# Tuning an antibody Fv against rat serine protease inhibitor Kazal-type 6

The target was serine protease inhibitor Kazal-type 6 from Rattus norvegicus. The site combined an exposed loop with nearby strand and helix surfaces.

Target sequence: QGGQDKRGWITRSEGRFPGKGVLRHRLFQINCGEFRDPKVFCTRESDPLCGSDGQTYGNKCAFCKALEKSSGKINLKHRGKC

Starting Fv: VH: QVQLQESGPGLVKPSETLSLTCTVSGFSVSDDELHWVRQAPGKGLEWLGVIINGRKTIYNTPFTSRLTISVDTSKNQFSLKLSSVTAADTAVYYCARDDPFIILHWGQGTLVTVSS VL: EIVLTQSPDFQSVTPKEKVTITCRASQSVDFELHWYQQKPDQSPKLLIKHADTLESGIPSRFSGSGSGTDFTLTINSLEAEDAATYYCQQANSYPLTFGQGTKLEIK

The two are predicted to dock like this:
């Protein structure tokens, strides 16, 4: 039971990532910084991220551009390819 | 839905400028990487260049002196101009959208023939 | 510039058989390699993205593998509609480049 881990809400997980069991999933916030600026261009250097939409993004810049286009609906699932 | 459509003359005389327009819908030309790719009859795909976020262009090396890619944000279009054409520039020309780092959406292509 | 070399250039294949097409890059593209199918008089169609990820709507008989410089597209049970030309494409660095193509015909 775990004290109502709240199916709808998970505290930012102090390092816990319960997989699917409970969650709503851990919200993994990424600091997009300069990549929010539409004048900043992405390089194509590979440093992949897996988005919550199931898509692999080639690097942080690409992920951040997609995050902005989605109005914040996409979150980081984990580093690395999906 | 995302759509891209090439338009322009199908016949261009040697030494003149080939000019094509891609009309897009479902996204803004100022928000993405937009590519031109061509394919000579019976040949493979050749990447020509890209315009990134409506501002930065990168051209394939053989075309740097002849190719211009630009946008018209008010019409949501982007275009290709290739100067000083020869018969070697006869090809099907595709406009395409990168989303992200993957050329995913292609226009239907338009054949341009360079002939006297 | 990163050169992509496909093998074979051409293959005539019996339906239901397994087909393997390779793509070798002249330098690492990590997994930023994509596969396209092109039928006569049509635009290229994305099959596999990021070396091994099947694009939505593509039949599961298609699969991809590899990373770095050596990549493979596999069609596990060829169907007549798979007769086409197949291209690999790297998106790791500008200029973007395509392999020379592999034409598959049905016997």
């Amino acid at each position: 039971q775990g004290g109502q881990d709240k199916r709808g809400w998970i505290t930012r997980s102090e390092g816990r990532f319960p997989g699917k069991g409970v969650l709503r999933h851990r919200l993994f916030q990424i600091n997009c910084g300069e990549f929010r600026d539409p004048k900043v261009f992405c390089t194509r250097e590979s440093d992949p991220l897996c988005g919550s939409d199931g898509q692999t993004y080639g690097n942080k810049c690409a992920f951040c551009k997609a995050l902005e286009k989605s109005s914040g609906k996409i979150n980081l699932k984990h580093r690395g390819k999906c | 839905q995302v759509q891209l459509q090439e338009s322009g003359p199908g016949l261009v005389k040697p030494s003149e400028t080939l000019s094509l327009t891609c009309t897009v819908s479902g996204f803004s030309v100022s928000d993405d990487e937009l590519h031109w790719v061509r394919q000579a009859p019976g040949k493979g795909l050749e990447w020509l260049g890209v315009i990134i976020n409506g501002r930065k262009t990168i051209y394939n090396t053989p075309f740097t002196s002849r190719l211009t890619i630009s946008v018209d944000t008010s019409k949501n279009q982007f275009s290709l101009k290739l100067s000083s054409v020869t018969a070697a520039d006869t090809a099907v020309y595709y406009c395409a959208r990168d989303d992200p780092f993957i050329i995913l959406h292609w226009g239907q292509g338009t054949l341009v023939t360079v002939s006297s | 510039e990163i050169v992509l070399t496909q093998s074979p250039d051409f293959q005539s294949v019996t339906p239901k058989e397994k087909v393997t097409i390779t793509c070798r890059a002249s330098q690492s593209v990590d997994f930023e390699l994509h596969w396209y199918q092109q039928k006569p008089d049509q635009s290229p169609k994305l099959l596999i993205k990021h070396a091994d990820t099947l694009e939505s709507g593509i039949p599961s008989r298609f699969s991809g593998s590899g990373s770095g410089t050596d990549f493979t597209l596999t069609i596990n049970s060829l169907e007549a509609e798979d007769a086409a030309t197949y291209y690999c494409q790297q998106a790791n660095s500008y200029p973007l480049t395509f392999g020379q193509g592999t034409k598959l015909e049905i016997k």

Binder residues carry H: (heavy) or L: (light), and unprefixed residues are the target's. Numbering is sequential along each chain. All structures and binding effects were computed, not measured. Each step modified the best design so far, called the baseline.

## Step 1: H:Lys56, H:Arg97 and H:Pro100

The changes were H:lysine 56 to glutamate, H:arginine 97 to tryptophan and H:proline 100 to phenylalanine. The lysine had rested on Phe41, the arginine near the similarly charged Lys69, and the proline on Tyr57.

Relative to the baseline, the trio seemed to strongly disfavor predicted complex formation and was dropped. No reliable binding geometry emerged, and no single change could be blamed.

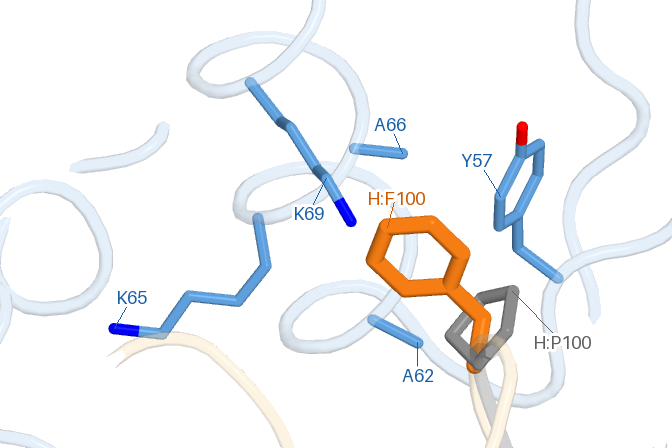
H:proline 100 to phenylalanine near Tyr57, Ala62 and Lys65, with the old side chain gray, the new one orange and target residues blue. Here and below, any dashes link polar atoms that lie close in one sampled model; the text counts only contacts that most of the models share.

## Step 2: L:Ala91

L:alanine 91 to serine altered a CDR-L3 residue whose backbone hydrogen-bonded to Arg44.

Per the model, this probably did not alter affinity, so alanine stayed. Serine only grazed Arg44, and H:Asn53 lost its packing on Phe41. The added hydroxyl apparently offered nothing useful.

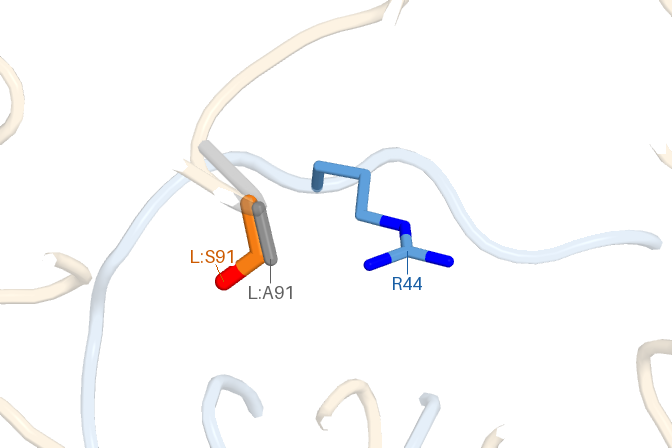
L:alanine 91 to serine beside Arg44.

## Step 3: L:His50

L:histidine 50 to tryptophan enlarged a CDR-L2 ring that lay against Thr56.

Under this variant, the interaction was predicted to be favored, and it became the baseline. Tryptophan covered Thr56 and Gly58, and its backbone hydrogen-bonded to Lys81. L:Phe31 also reached Thr56, while H:Pro100 left Tyr57. Glycine has no side chain, which probably left room for the broad indole.

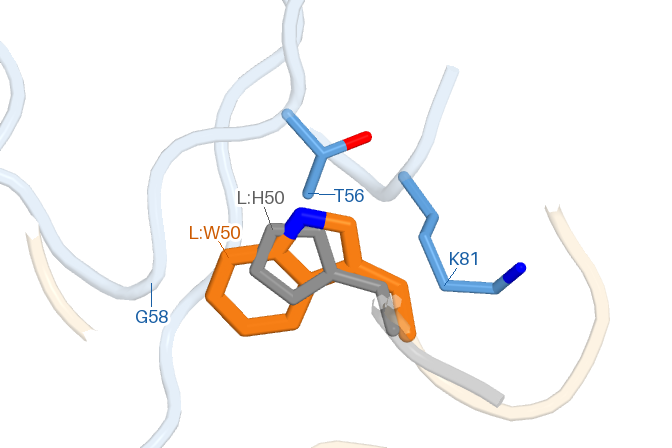
L:histidine 50 to tryptophan with Thr56, Gly58 and Lys81.

## Step 4: H:Asn53

H:asparagine 53 to tryptophan replaced a CDR-H2 residue touching Phe41.

Engineered into the baseline, the change preserved modelled binding and was not adopted. Tryptophan contacted Val40, Phe41 and Lys65, and L:Glu32 gained hydrogen bonds to Ser46, but H:Arg55 left Phe41 and L:Phe31 left Thr56. Gains and losses may have cancelled.

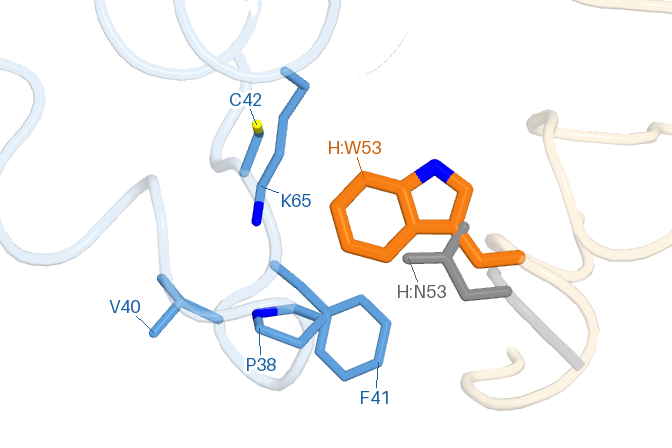
H:asparagine 53 to tryptophan near Val40, Phe41 and Lys65.

## Step 5: H:Ile52, H:Asn53 and H:Pro100

This step combined H:isoleucine 52 to tyrosine, H:asparagine 53 to tryptophan and H:proline 100 to alanine. The first two had leaned on Phe41, while the proline only brushed Ala62.

With these changes, predicted affinity was preserved, and the baseline stood. Tyrosine kept Phe41, tryptophan reached Pro38, Lys39 and Lys65, and alanine met Tyr57. Packing lost by H:Arg55 and L:Phe31 may have offset the additions.

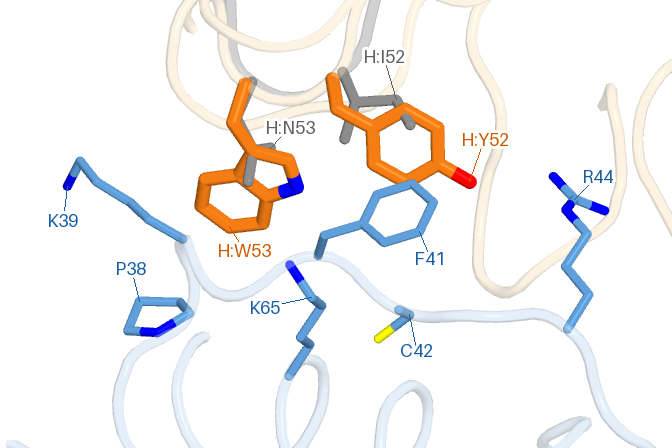
H:isoleucine 52 to tyrosine and H:asparagine 53 to tryptophan near Pro38, Lys39, Phe41 and Lys65.

## Step 6: H:Phe101, L:Trp50 and L:Asp52

The changes were H:phenylalanine 101 to tryptophan, L:tryptophan 50 to glutamine and L:aspartate 52 to glutamate. The phenylalanine had nestled among Cys42, Arg44, Gly58, Asn59 and Ala62. The tryptophan had covered Thr56 and Gly58, and the aspartate had formed a salt bridge with Lys81.

In predicted binding, this was a large step backward and was discarded. The model could not place the binder reliably. Losing the indole gained in step 3 was a plausible contributor, though it was not isolated.

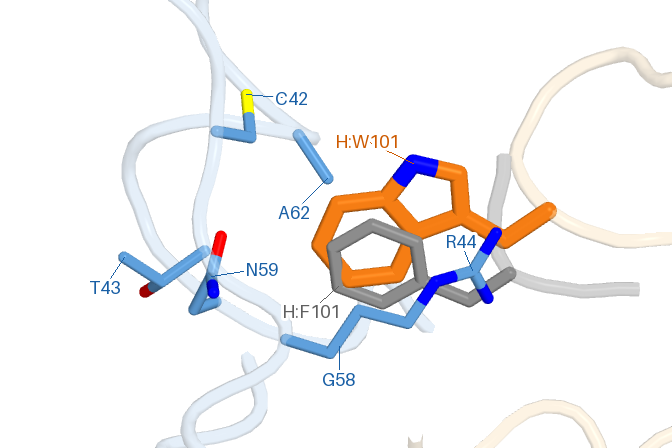
H:phenylalanine 101 to tryptophan among Cys42, Arg44, Gly58, Asn59 and Ala62.

## Step 7: H:Asn53

H:asparagine 53 to isoleucine made a polar neighbor of Phe41 hydrophobic.

Against the baseline, this appeared to disfavor modelled complex formation, so asparagine stayed. Isoleucine still touched Phe41, and the mixed contact shifts elsewhere did not explain the decline. A side chain branched next to the backbone may have suited this loop poorly.

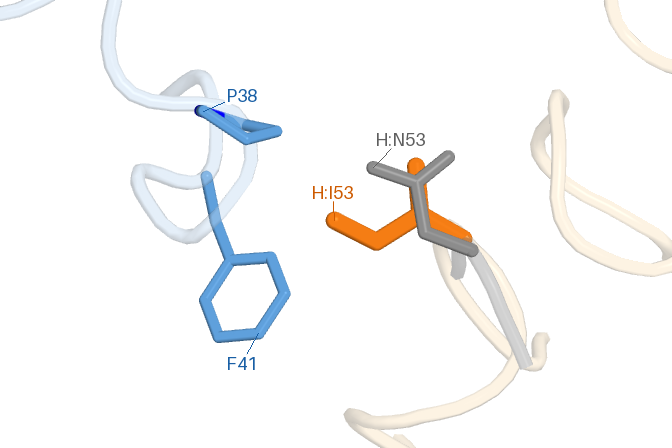
H:asparagine 53 to isoleucine beside Pro38 and Phe41.

## Step 8: H:Ile52, H:Asn53 and L:Glu32

H:isoleucine 52 to tyrosine and H:asparagine 53 to tryptophan returned, now with L:glutamate 32 to serine. The original heavy-chain pair had touched Phe41, and the glutamate had touched Ser46.

Per the model, the combination probably boosted affinity, and all three were carried forward. Tyrosine hydrogen-bonded to the backbone of Val40 and Cys42 and lay against Val40, Phe41 and Lys65. Tryptophan met Pro38 and Lys65, while serine scarcely reached Ser46. H:Ile58 and L:Tyr94 also closed in on Phe41.

The same aromatic pair had been part of a neutral set in step 5, so its value may have depended on its companions. No change could take sole credit.

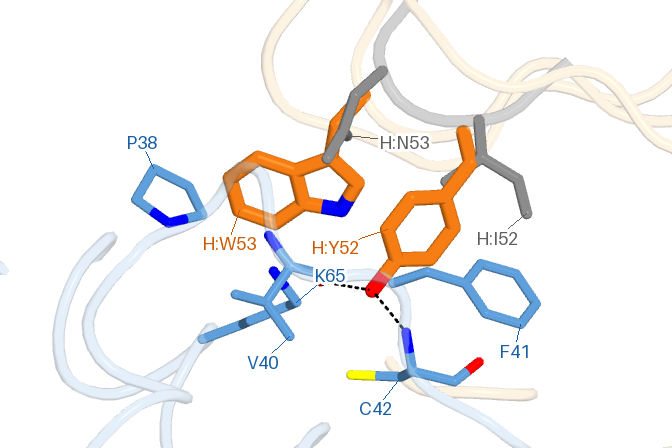
H:isoleucine 52 to tyrosine and H:asparagine 53 to tryptophan with Pro38, Val40, Phe41, Cys42 and Lys65.

## Step 9: L:Ala91

L:alanine 91 to serine was repeated on the new baseline, where the alanine backbone still bonded to Arg44.

Under this variant, the computed interaction was essentially unaffected, and alanine remained. Serine hardly touched Arg44, and H:Tyr52 and L:Trp50 lost hydrogen bonds. A new bond from the H:Phe101 backbone to Arg44 perhaps compensated.

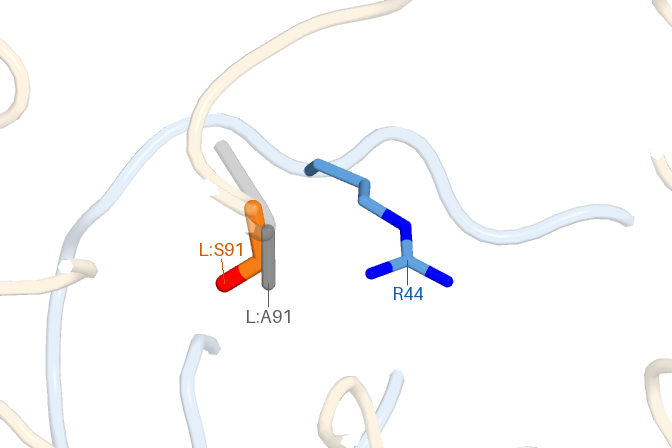
L:alanine 91 to serine next to Arg44.

## Step 10: H:Asp98

H:aspartate 98 to glutamine neutralized a CDR-H3 residue that formed a salt bridge with Arg44.

Built into the baseline, it sharply loosened predicted binding and was rejected. No trustworthy complex was obtained. Glutamine can hydrogen-bond but cannot balance arginine's charge, which suggested that the salt bridge was an anchor.

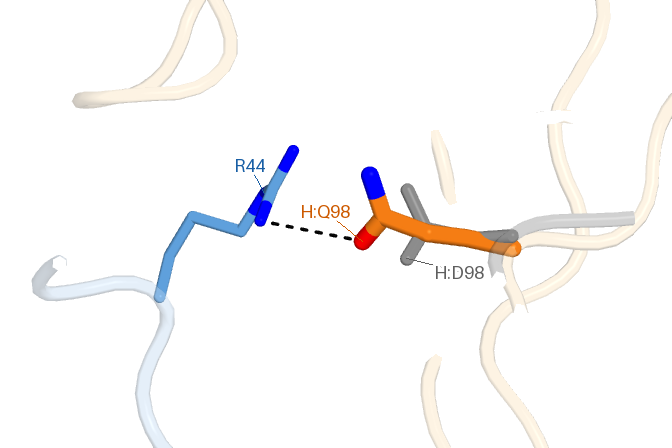
H:aspartate 98 to glutamine with Arg44, the old binder overlaid on the new pose.

## Step 11: H:Phe101, L:Trp50 and L:Leu96

This step made H:phenylalanine 101 to methionine, L:tryptophan 50 to glutamine and L:leucine 96 to tryptophan. The phenylalanine had sat between Arg44, Ala62 and their neighbors, the tryptophan on Thr56 and Gly58, and the leucine against Arg44.

With these changes, expected affinity fell steeply, and none was kept. The binder's placement was too uncertain to interpret. Removing two rings and crowding Arg44 were both possible causes.

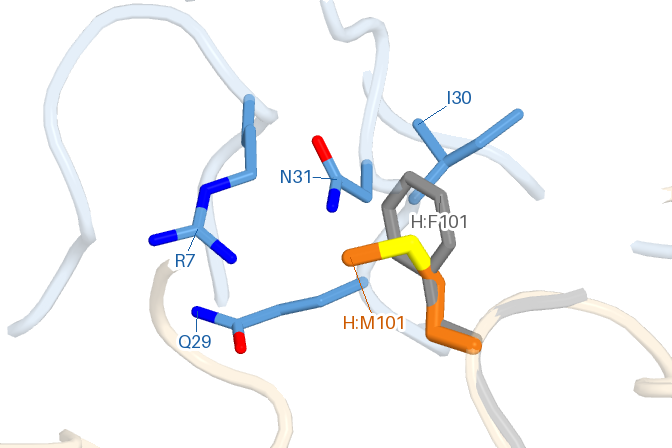
H:phenylalanine 101 to methionine with Arg7, Gln29, Ile30 and Asn31, the old binder overlaid on the new pose.

## Step 12: H:Phe101

H:phenylalanine 101 to tryptophan was now made alone, at the position contacting Cys42, Arg44, Gly58, Asn59 and Ala62.

For predicted binding, it was neither a gain nor a loss, so phenylalanine stayed. Tryptophan retained those partners except Cys42. The site apparently tolerated a larger aromatic, which cast suspicion on the light-chain changes in step 6, although that baseline differed.

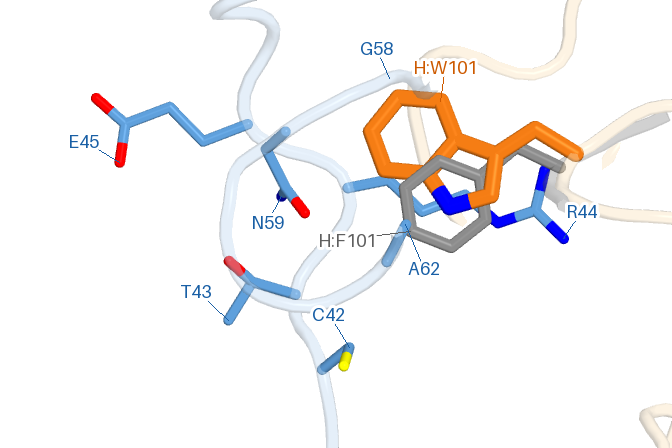
H:phenylalanine 101 to tryptophan near Cys42, Arg44, Gly58, Asn59 and Ala62.

## Step 13: L:Phe31

L:phenylalanine 31 to lysine replaced a CDR-L1 ring lying against Lys81.

Compared with the baseline, it seemed to greatly disfavor computed complex formation and was dropped. The model found no dependable arrangement. The change likely removed a surface for the hydrocarbon stem of Lys81 while adding a repelling charge.

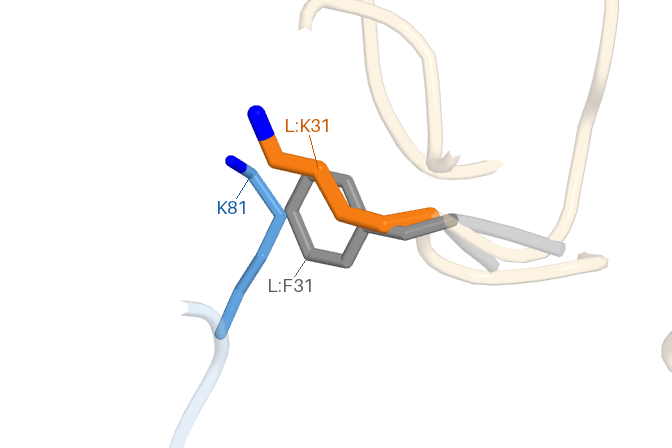
L:phenylalanine 31 to lysine beside Lys81.

## Step 14: L:Asp52

L:aspartate 52 to tyrosine replaced the salt-bridge partner of Lys81.

According to the model, this probably lowered affinity a great deal, and aspartate was retained. Tyrosine both touched and hydrogen-bonded to Lys81, but these neutral contacts apparently could not substitute for a charge pair.

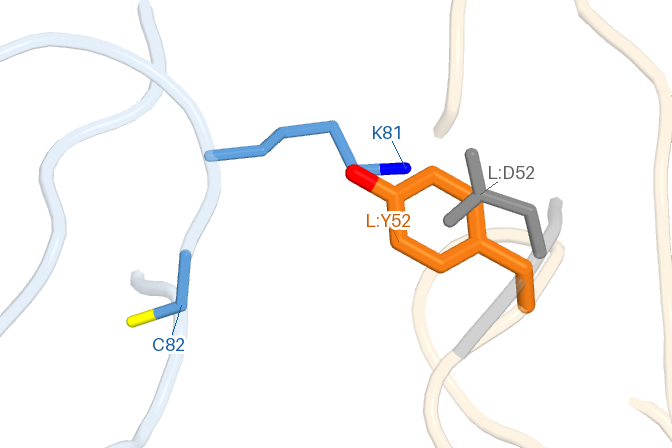
L:aspartate 52 to tyrosine near Lys81 and Cys82.

## Step 15: L:Asp30

L:aspartate 30 to tyrosine altered a CDR-L1 residue that touched and hydrogen-bonded to Ser46.

Under this variant, the interaction was expected to be disfavored, and the baseline held. Tyrosine kept the packing but lost the bond. H:Tyr52, H:Ile58 and L:Trp50 also lost contacts, so the bulky ring may have shifted the wider fit.

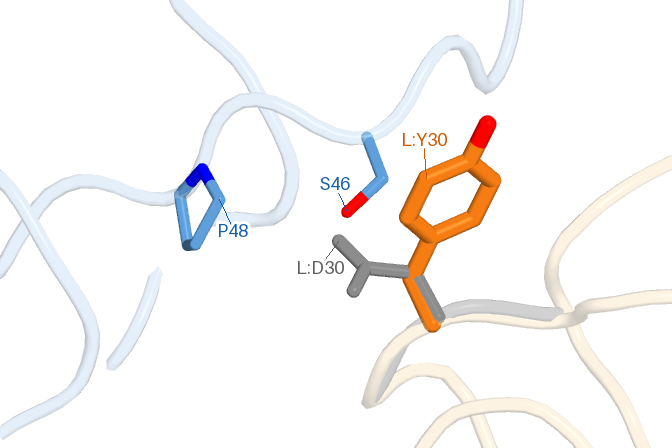
L:aspartate 30 to tyrosine near Ser46 and Pro48.

## Step 16: H:Pro100

H:proline 100 to alanine, made alone this time, trimmed a CDR-H3 residue resting on Tyr57.

Introduced into the baseline, it tightened predicted binding and was kept. Alanine still met Tyr57, H:Glu33 gained packing on Phe41, and H:Tyr52 traded its hydrogen bond to the Val40 backbone for one to the Pro38 backbone. Removing proline's constraint may have let the loops settle better. The neutral result in step 5 suggested that any such benefit depended on context.

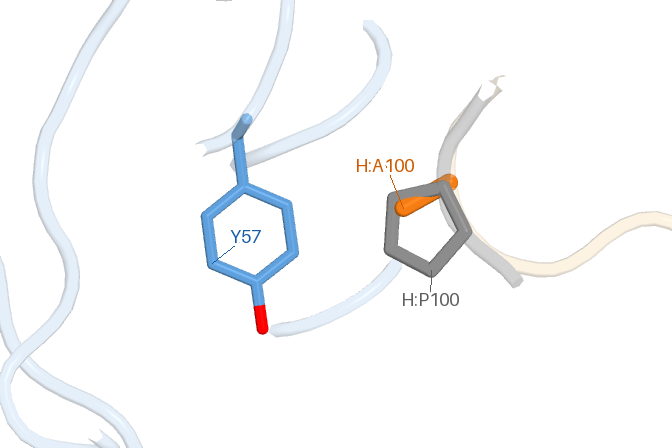
H:proline 100 to alanine beside Tyr57.

## Step 17: H:Asp31

H:aspartate 31 to glutamate lengthened a CDR-H1 acid that only skimmed Lys69.

Where this change was made, modelled affinity was preserved, and it was not adopted. Glutamate also barely reached Lys69, as might be expected of a conservative swap at the rim.

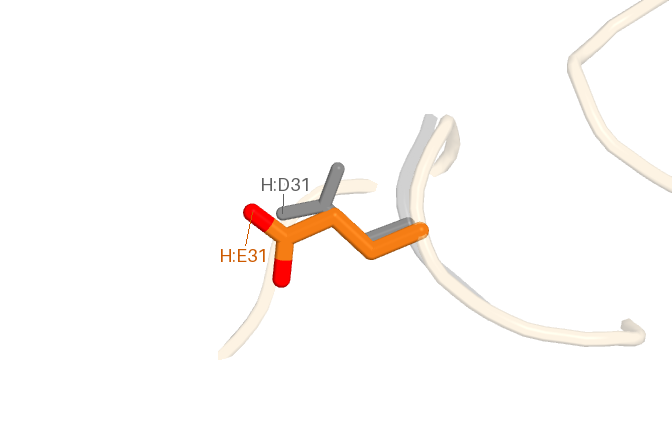
H:aspartate 31 to glutamate, with no target residue close enough to draw.

## Step 18: H:Trp53

H:tryptophan 53 to valine shrank the side chain covering Pro38 and Lys39.

In computed binding, this was a step backward, so tryptophan stayed. Valine only grazed Pro38, and H:Tyr52 lost its hold on that residue, although H:Glu33 gained a salt bridge to Lys65. Together with isoleucine in step 7, this suggested that beta-branched side chains fitted poorly here.

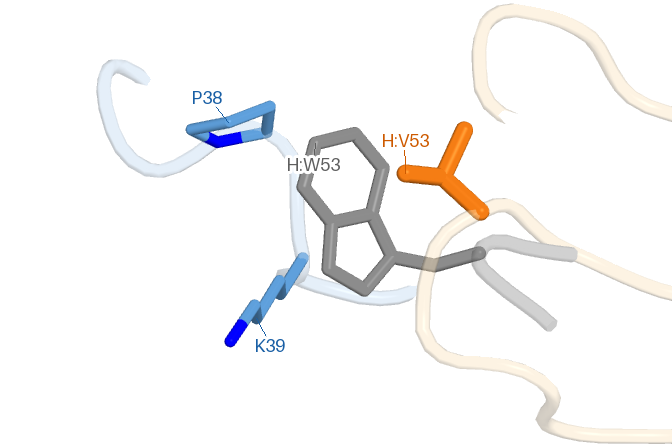
H:tryptophan 53 to valine near Pro38 and Lys39.

## The final design

The best design came from step 16 and was predicted to bind far better than the start. It carried L:histidine 50 to tryptophan, H:isoleucine 52 to tyrosine, H:asparagine 53 to tryptophan, L:glutamate 32 to serine and H:proline 100 to alanine.

Final Fv: VH: QVQLQESGPGLVKPSETLSLTCTVSGFSVSDDELHWVRQAPGKGLEWLGVIYWGRKTIYNTPFTSRLTISVDTSKNQFSLKLSSVTAADTAVYYCARDDAFIILHWGQGTLVTVSS VL: EIVLTQSPDFQSVTPKEKVTITCRASQSVDFSLHWYQQKPDQSPKLLIKWADTLESGIPSRFSGSGSGTDFTLTINSLEAEDAATYYCQQANSYPLTFGQGTKLEIK

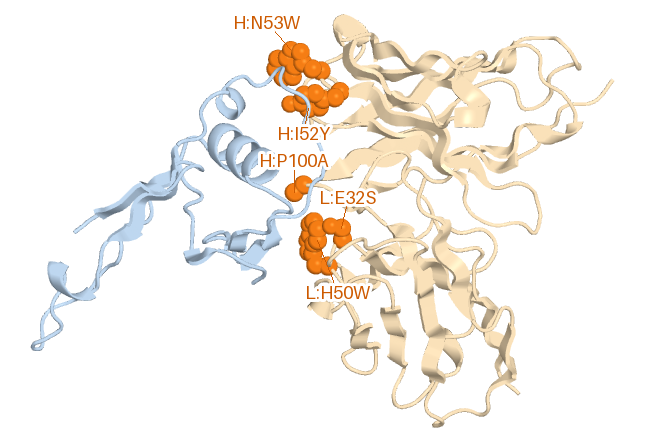
The final complex, with the target pale blue, the binder pale orange and side chains that differ from the start as orange spheres.

## What this target wanted

The predictions favored acids facing the target's basic residues, above all H:Asp98 at Arg44 and L:Asp52 at Lys81. H:Glu33 and H:Asp32 also paired with Arg44 and Lys69, respectively, but were never varied. At Ser46, the hydrogen-bonding L:Asp30 was preferred to a bulky ring.

Around those anchors, the model favored aromatics: L:Phe31 on Lys81, L:Trp50 over Thr56 and Gly58, and phenylalanine or tryptophan at H:101. H:Tyr52 and H:Trp53 along the Pro38 to Phe41 loop were favored as a set with L:Ser32, and in that setting alanine was preferred to proline at H:100.

The predictions argued against neutralizing either tested salt bridge, placing a positive charge beside Lys81, or putting isoleucine or valine at H:53. Extra contacts alone were a poor guide, since larger side chains sometimes added them without improving predicted binding.